# Fitting a nanobody to an HRDC domain-containing protein

Target, from an HRDC domain-containing protein of Mucilaginibacter: KALNARPNEEFFQLLLVWREARAAENGVMPNMLLSEQTAATIAEKLPGTLKALSGIKGVGAQKANQHGPELIAMIRVYQQELLGIDTEQGSLF

Starting nanobody (VHH): QVQLVETGGGLVQPGGSLRLSCTASGFTFSNYITTWYRQAPGKQRELVAVISPGSNSANYTDSVRGRFTISRDNTKNMVYLQMNSLKPEDTAVYYCNVVSSASWGQGTQVTVSS

Here is the predicted structure of the unmutated complex.
Amino acid sequence: KALNARPNEEFFQLLLVWREARAAENGVMPNMLLSEQTAATIAEKLPGTLKALSGIKGVGAQKANQHGPELIAMIRVYQQELLGIDTEQGSLF
Amino acid sequence: QVQLVETGGGLVQPGGSLRLSCTASGFTFSNYITTWYRQAPGKQRELVAVISPGSNSANYTDSVRGRFTISRDNTKNMVYLQMNSLKPEDTAVYYCNVVSSASWGQGTQVTVSS
Repeated sequence: KALNARPNEEFFQLLLVWREARAAENGVMPNMLLSEQTAATIAEKLPGTLKALSGIKGVGAQKANQHGPELIAMIRVYQQELLGIDTEQGSLF
Repeated sequence: QVQLVETGGGLVQPGGSLRLSCTASGFTFSNYITTWYRQAPGKQRELVAVISPGSNSANYTDSVRGRFTISRDNTKNMVYLQMNSLKPEDTAVYYCNVVSSASWGQGTQVTVSS
């Protein structure tokens, strides 16, 4: 069953910008690094461990090992901002 | 155009401390998730630490947790990495960046050797 409107839209957009930068560094197309559908699933589930991340369709163990530490760190700081709302300092991005 | 300048590296004995600094032109760190990375010879660049735009939260790779601290001074538009209890395995060139940029500075060399 499809989920409601895309959860964590700001994080999903961050993932799209992130993949552009990392794709450029690796000389690959952004979709080859992380598809939009996979990015949407990551934003929905917010996996907190490499194991959880590697279990998402489209990631796998190799991408999880290569990019996972950065992705997990991004997810964790996003979740902390979401839980502890900081309205005085602006957006996460 | 974003430019990043890392400073503060050097030669230090095991157990020692260093404080790295990061300055940027062309953007303000307080609007971005900012990171420190490192790259040892023959290895891939790896994440070390990350800090939120508001400086409310930070996270670290397991190998440095408890020893390194990332921080930000928004009045000076600077990001720092305080490195304590340094080990030979921390020897690398250290880089700062924001997660949305593919542009890298020259980095700063940290060498931990007896």

Residues are numbered sequentially along each chain, without an antibody numbering scheme. All structures and binding changes here are computational predictions, not observations.

The site is a helical surface built mainly from target residues 14 to 25 and 69 to 81. In the starting design, the binder's CDR2 loop lies along target A73, R76, V77, Q80 and E81, while CDR3 meets A21, R22, E25 and M74. The binder's framework also takes part: Y37 hydrogen-bonds to target R22 and E70, and R45 and W104 engage target E25.

Each variant is made from the best design so far and compared with it.

## 1. S52->Y

Problem: What happens to binding with the CDR2 replacement S52->Y?

Solution: It likely goes down. Binder S52 rests against target E81 and hydrogen-bonds to it, whereas the tyrosine variant cannot be placed reliably on the target. The ring may be too large for this spot. The starting design stays.

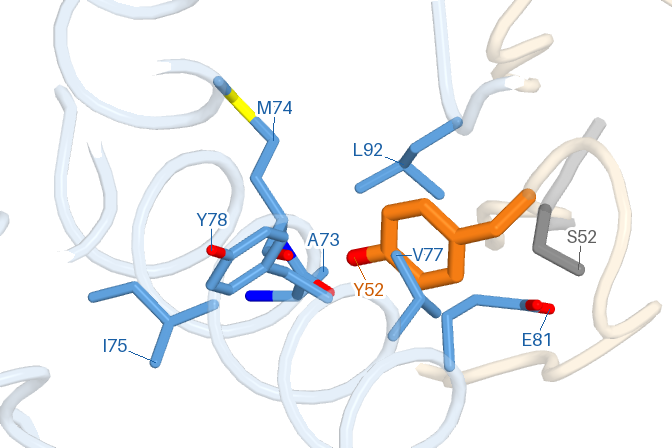
S52->Y laid onto the earlier pose near target V77, Y78 and E81, with the old side chain gray, the new one orange and target residues blue. Dashes in these pictures mark polar contacts in a single prediction; the discussion ignores those that don't recur across predictions.

## 2. N56->S

Problem: If N56->S in CDR2 were the only difference from the best design so far, would binding remain the same?

Solution: Yes, it is predicted to be about the same. The asparagine only grazes target E81, and the serine hydrogen-bonds to it. That bond may gain little over those both groups could make with water. N56 is retained.

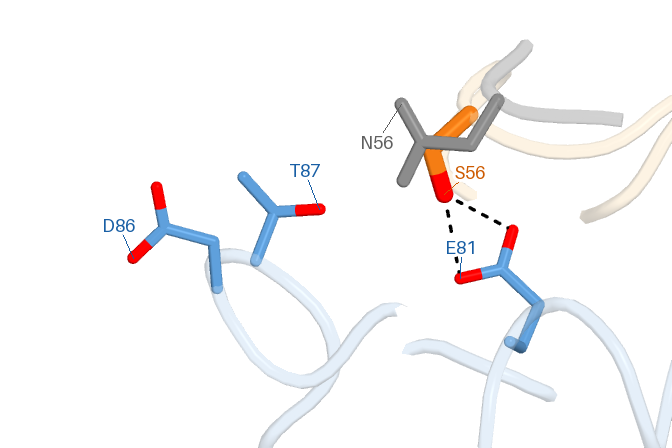
N56->S with target E81, D86 and T87.

## 3. S52->G and S57->A

Problem: Might a variant with both S52->G and S57->A in CDR2 be expected to bind more poorly?

Solution: No; it should bind better. G52 gives up the hydrogen bond to target E81 and only brushes V77 and E81. A57 lies against target Q80 and E81, where the serine met V77 and Q80. The binder repositions, bringing its R45 near the like-charged target R22. Trimming the loop may let it settle against the helix, though neither replacement can be credited alone. Both are carried forward.

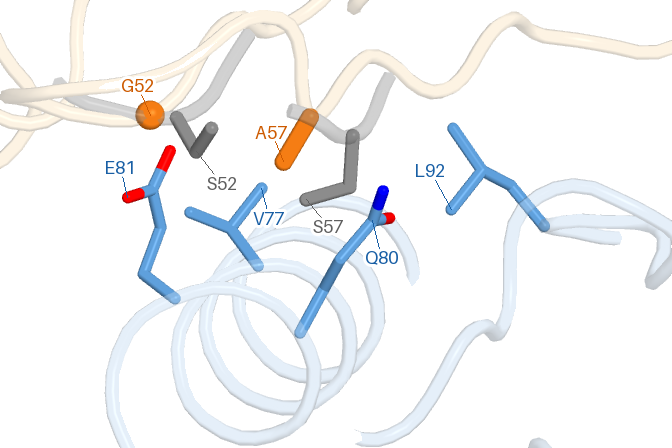
S52->G and S57->A with target V77, Q80 and E81.

## 4. S100->L and A102->L

Problem: Is the CDR3 pair S100->L and A102->L neutral for binding?

Solution: No, it is predicted to be very detrimental. Binder S100 sits against target V17, and A102 against A21 and E25. With two leucines, no dependable arrangement emerges. Crowding is plausible, but either leucine could be responsible. Both are dropped.

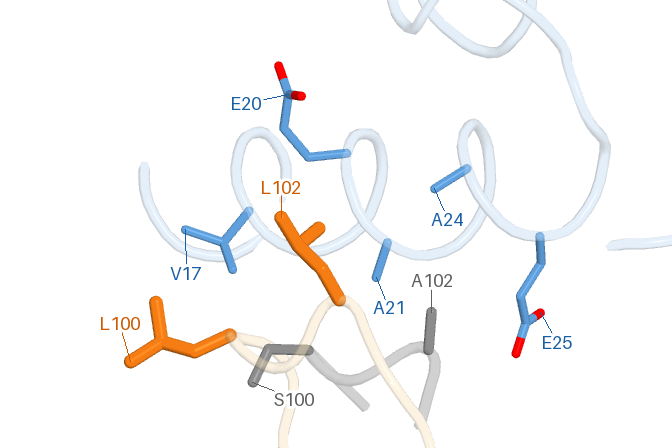
S100->L and A102->L with target V17, A21 and E25.

## 5. A102->Y

Problem: What happens to binding in the A102->Y variant?

Solution: It likely falls sharply. Alanine's methyl group fits against target A21 and E25, but with tyrosine the binder's placement becomes uncertain. This suggests there is little room for a ring against the helix. A102 stays.

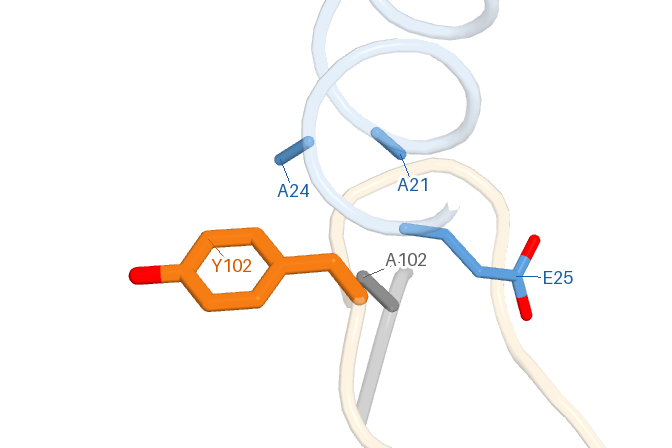
A102->Y with target A21, A24 and E25.

## 6. A102->R

Problem: If A102->R were the only change, would binding remain the same?

Solution: No, a large decrease is predicted. Arginine could in principle pair with target E25, yet the variant yields no trustworthy complex. Aliphatic, aromatic and charged replacements here all appear in much poorer variants, which points to size as the shared difficulty. A102 is kept.

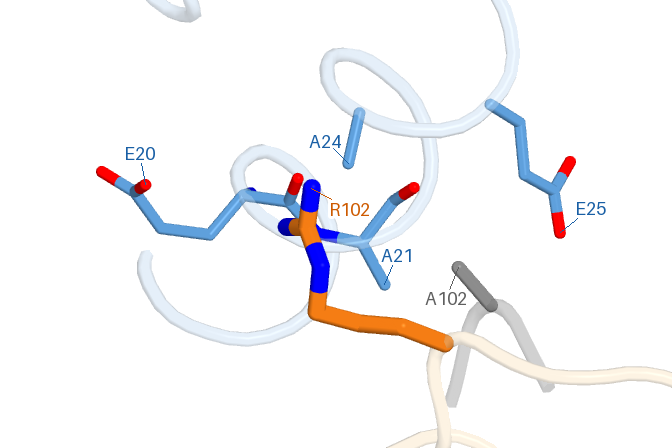
A102->R laid onto the earlier pose near target E20, A21, A24 and E25.

## 7. V99->P

Problem: Might the CDR3 variant V99->P be expected to bind more poorly?

Solution: Yes, poorer binding is expected. Binder V99 touches target M74, and its backbone hydrogen-bonds to target R22. The proline variant has no reliable placement. Proline restricts the backbone and may distort this part of the loop. V99 remains.

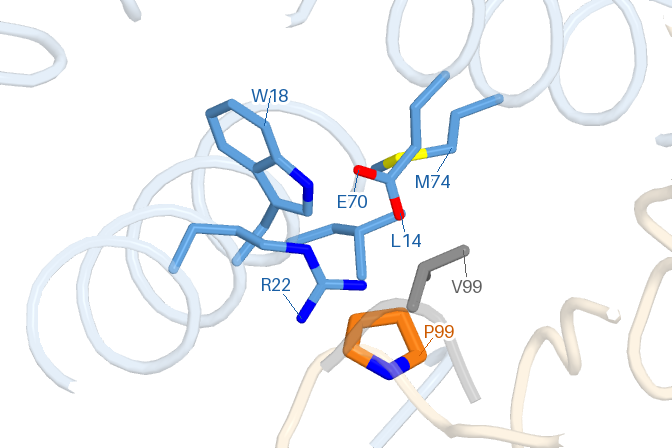
V99->P with target W18, R22 and M74.

## 8. G52->L and V99->W

Problem: Is combining G52->L in CDR2 with V99->W in CDR3 neutral for binding?

Solution: No, the prediction is much worse. Binder G52 skims target V77 and E81, and V99 meets R22 and M74. Once both are enlarged, the complex cannot be modelled with confidence. Either side chain could be overfilling its space, and neither is kept.

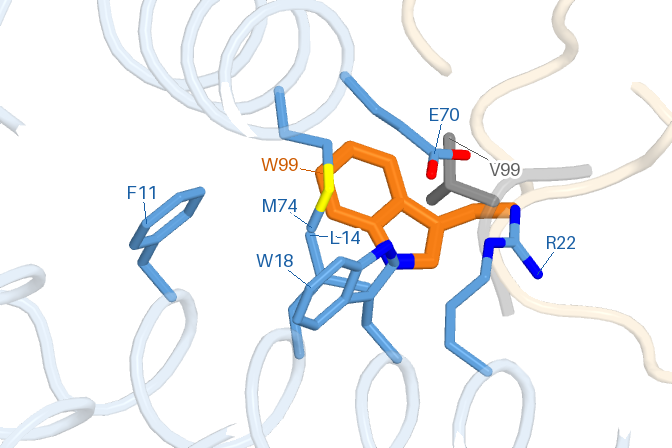
V99->W laid onto the earlier pose near target L14, W18, R22 and M74.

## 9. G52->P and S101->G

Problem: What happens to binding with G52->P in CDR2 and S101->G in CDR3?

Solution: It likely drops a long way. Beforehand, G52 lightly contacts target V77 and E81, and the S101 backbone hydrogen-bonds to target R22. Afterwards, the binder's position is unclear. Proline may stiffen one loop while glycine loosens the other, but their effects cannot be separated. Both are discarded.

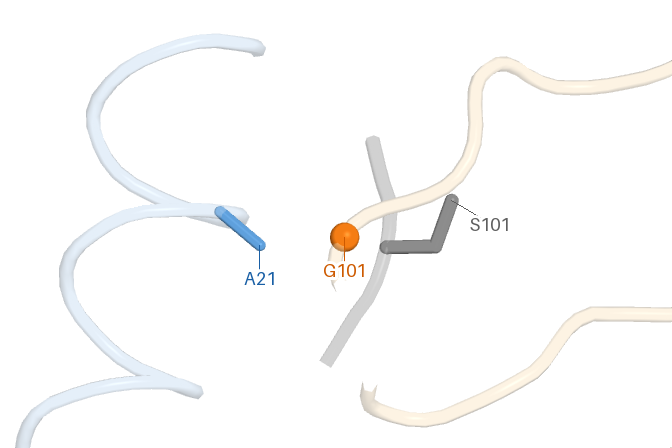
S101->G laid onto the earlier pose near target A21.

## 10. I33->Y

Problem: If I33->Y in CDR1 were the only change, would binding remain the same?

Solution: No, it is predicted to increase. Isoleucine contacts target M74 and V77, and tyrosine reaches L14 as well. The ring probably covers more of this nonpolar patch, which spans both helical stretches. As the binder adjusts, its N59 gains contact with target A73 and its V50 loses contact with V77. Y33 is carried forward.

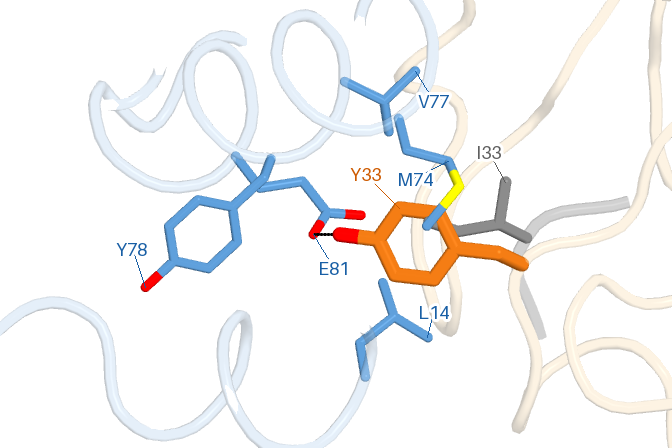
I33->Y with target L14, M74 and V77.

## 11. S100->G

Problem: Might the CDR3 variant S100->G be expected to bind more poorly?

Solution: No; it should bind better. Serine sits against target V17, whereas glycine only brushes V17 and A21. Binder V99 and S101 lose their backbone hydrogen bonds to target R22, but binder Y37 forms a bond to R22 and V99 gains contact with target W18. Removing the side chain may let the loop seat V99 more snugly. G100 is adopted.

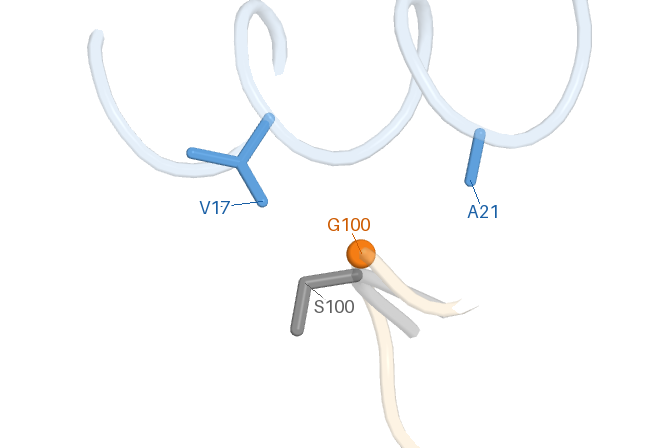
S100->G with target V17 and A21.

## 12. N59->W

Problem: Is N59->W in CDR2 a neutral change for binding?

Solution: No, it is predicted to be beneficial. Both side chains lie against target A73 and R76, but tryptophan offers a broad, flat face that probably suits the alanine methyl and the long arginine side chain. Binder V50 regains contact with target V77, while binder W104 loses its close packing with E25. W59 is carried forward.

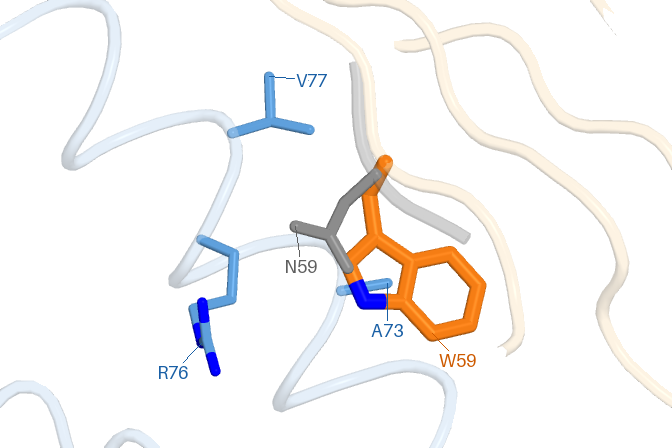
N59->W with target A73, R76 and V77.

## 13. G52->Q

Problem: What happens to binding in the CDR2 variant G52->Q?

Solution: It likely goes down sharply. Glutamine presses against target V77 and E81, which glycine only grazes, and binder W59 also reaches V77. However, the backbone of binder A58 loses its hydrogen bond to target Q80. The added bulk may prop the loop away from the helix, in keeping with the earlier large replacements at 52. G52 stays.

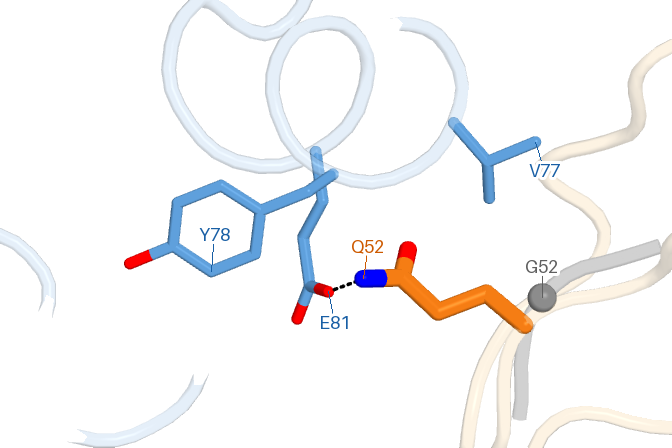
G52->Q with target V77, Y78 and E81.

## 14. V50->A

Problem: If V50->A in CDR2 were the only change, would binding remain the same?

Solution: No, it is predicted to decrease greatly. Valine nestles against target V77, which alanine scarcely reaches. Binder Y33 picks up contact with target M74, apparently without making up the loss. Removing two carbons probably leaves a gap in the nonpolar contact, so V50 is retained.

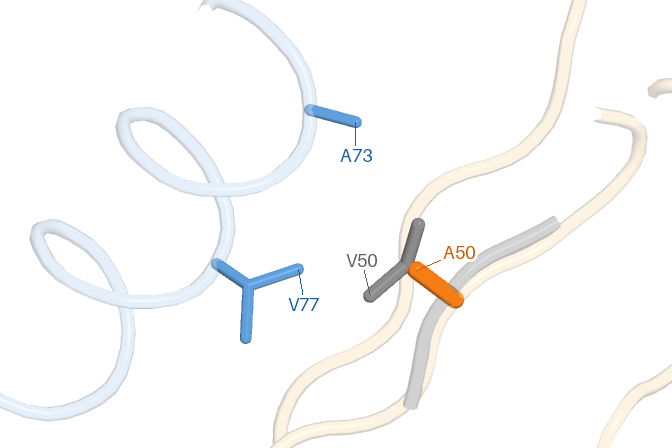
V50->A with target A73 and V77.

## 15. G54->A

Problem: Might the CDR2 variant G54->A be expected to bind more poorly?

Solution: No; predicted binding is similar. Glycine has no consistent contact with the target, and alanine makes only a glancing one with target E81. A methyl group at the edge of the site seems to matter little. G54 is left in place.

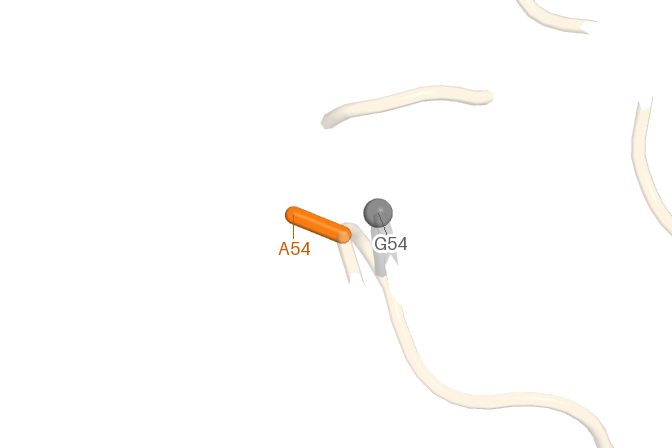
G54->A, with no target residue close enough to be drawn.

## 16. G100->N

Problem: Is G100->N in CDR3 neutral for binding?

Solution: No, it is predicted to be detrimental. Glycine skims target V17, W18 and A21, while asparagine leans on V17. Binder Y33 gains contact with target M74, but binder V99 loses W18. Serine also lacks the V99 contact and trails glycine, suggesting that a side chain here holds the loop off the helix. G100 stays.

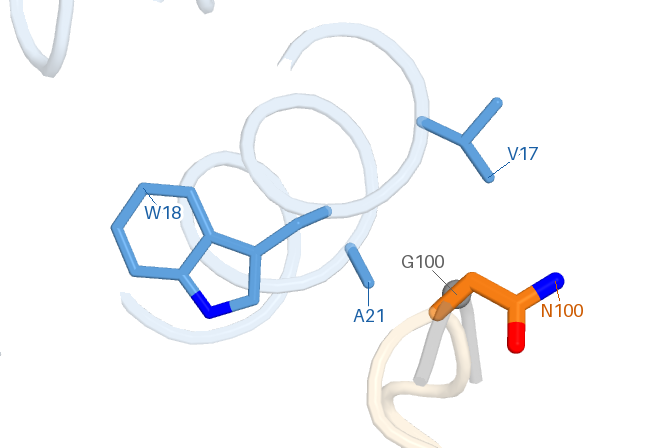
G100->N with target V17, W18 and A21.

## 17. Y33->S and S101->K

Problem: What happens to binding with Y33->S in CDR1 and S101->K in CDR3?

Solution: It likely falls steeply. Y33 covers target L14 and V77, and S101 lightly touches target A21, R22 and E25. Neither new residue keeps a consistent target contact, and the binder moves. Loss of the ring is a plausible cause, but the lysine may contribute too. Neither is adopted.

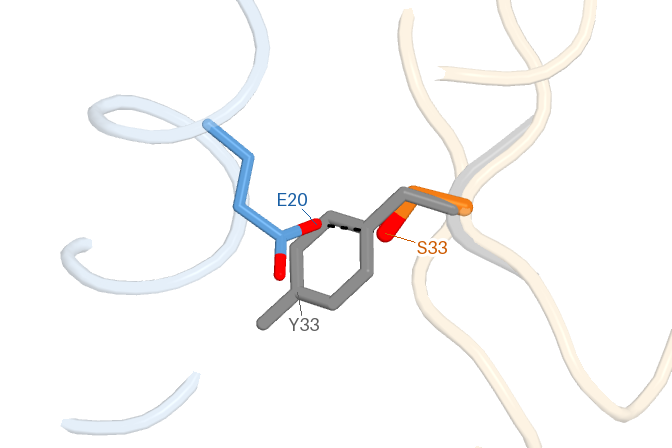
Y33->S near target E20, with the old binder laid onto the new pose.

## The resulting design

The best design overall is variant 12, which carries I33->Y, S52->G, S57->A, N59->W and S100->G. It is predicted to bind far better than the start, and its interface is modelled with confidence.

Final nanobody: QVQLVETGGGLVQPGGSLRLSCTASGFTFSNYYTTWYRQAPGKQRELVAVIGPGSNAAWYTDSVRGRFTISRDNTKNMVYLQMNSLKPEDTAVYYCNVVGSASWGQGTQVTVSS

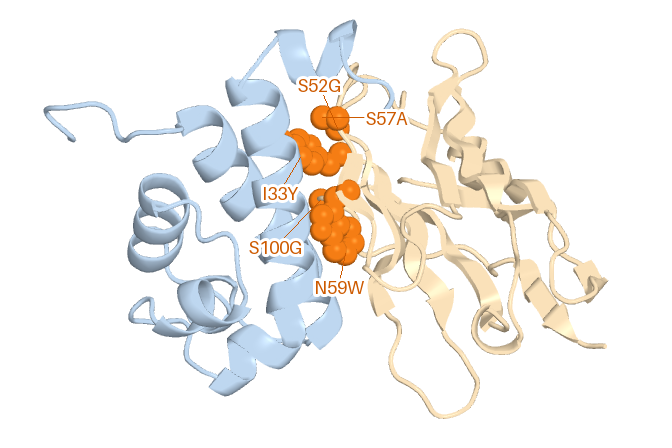
The final complex, with the target pale blue, the binder pale orange and side chains that differ from the start shown as orange spheres.

## What this target wants from a binder

The predictions favor covering the target's nonpolar surface with aromatic rings at binder 33 and 59 and valines at 50 and 99. Y33 spans target L14 and V77, W59 lies over A73 and R76, V50 meets V77, and V99 contacts L14, W18 and M74.

Where the loops run close to the helices, they favor small residues: glycine at binder 52 and 100, and alanine at 102. Alanine at 57 also belongs to the best design, though it is only tested together with G52.

Polar anchors complete the modelled interface. Binder Y37 hydrogen-bonds to target R22 and E70, W104 to E25, and the A58 backbone to Q80, while binder L47 rests against E70. These positions are never varied, so their importance is inferred from contacts alone.

The predictions argue against bulk at binder 52 and 102, serine or asparagine in place of G100, proline at 99, and shrinking V50. The small changes tried at 54 and 56 make little difference. An extra contact is no guarantee of better predicted binding, especially when it costs a neighboring residue its hold on the target.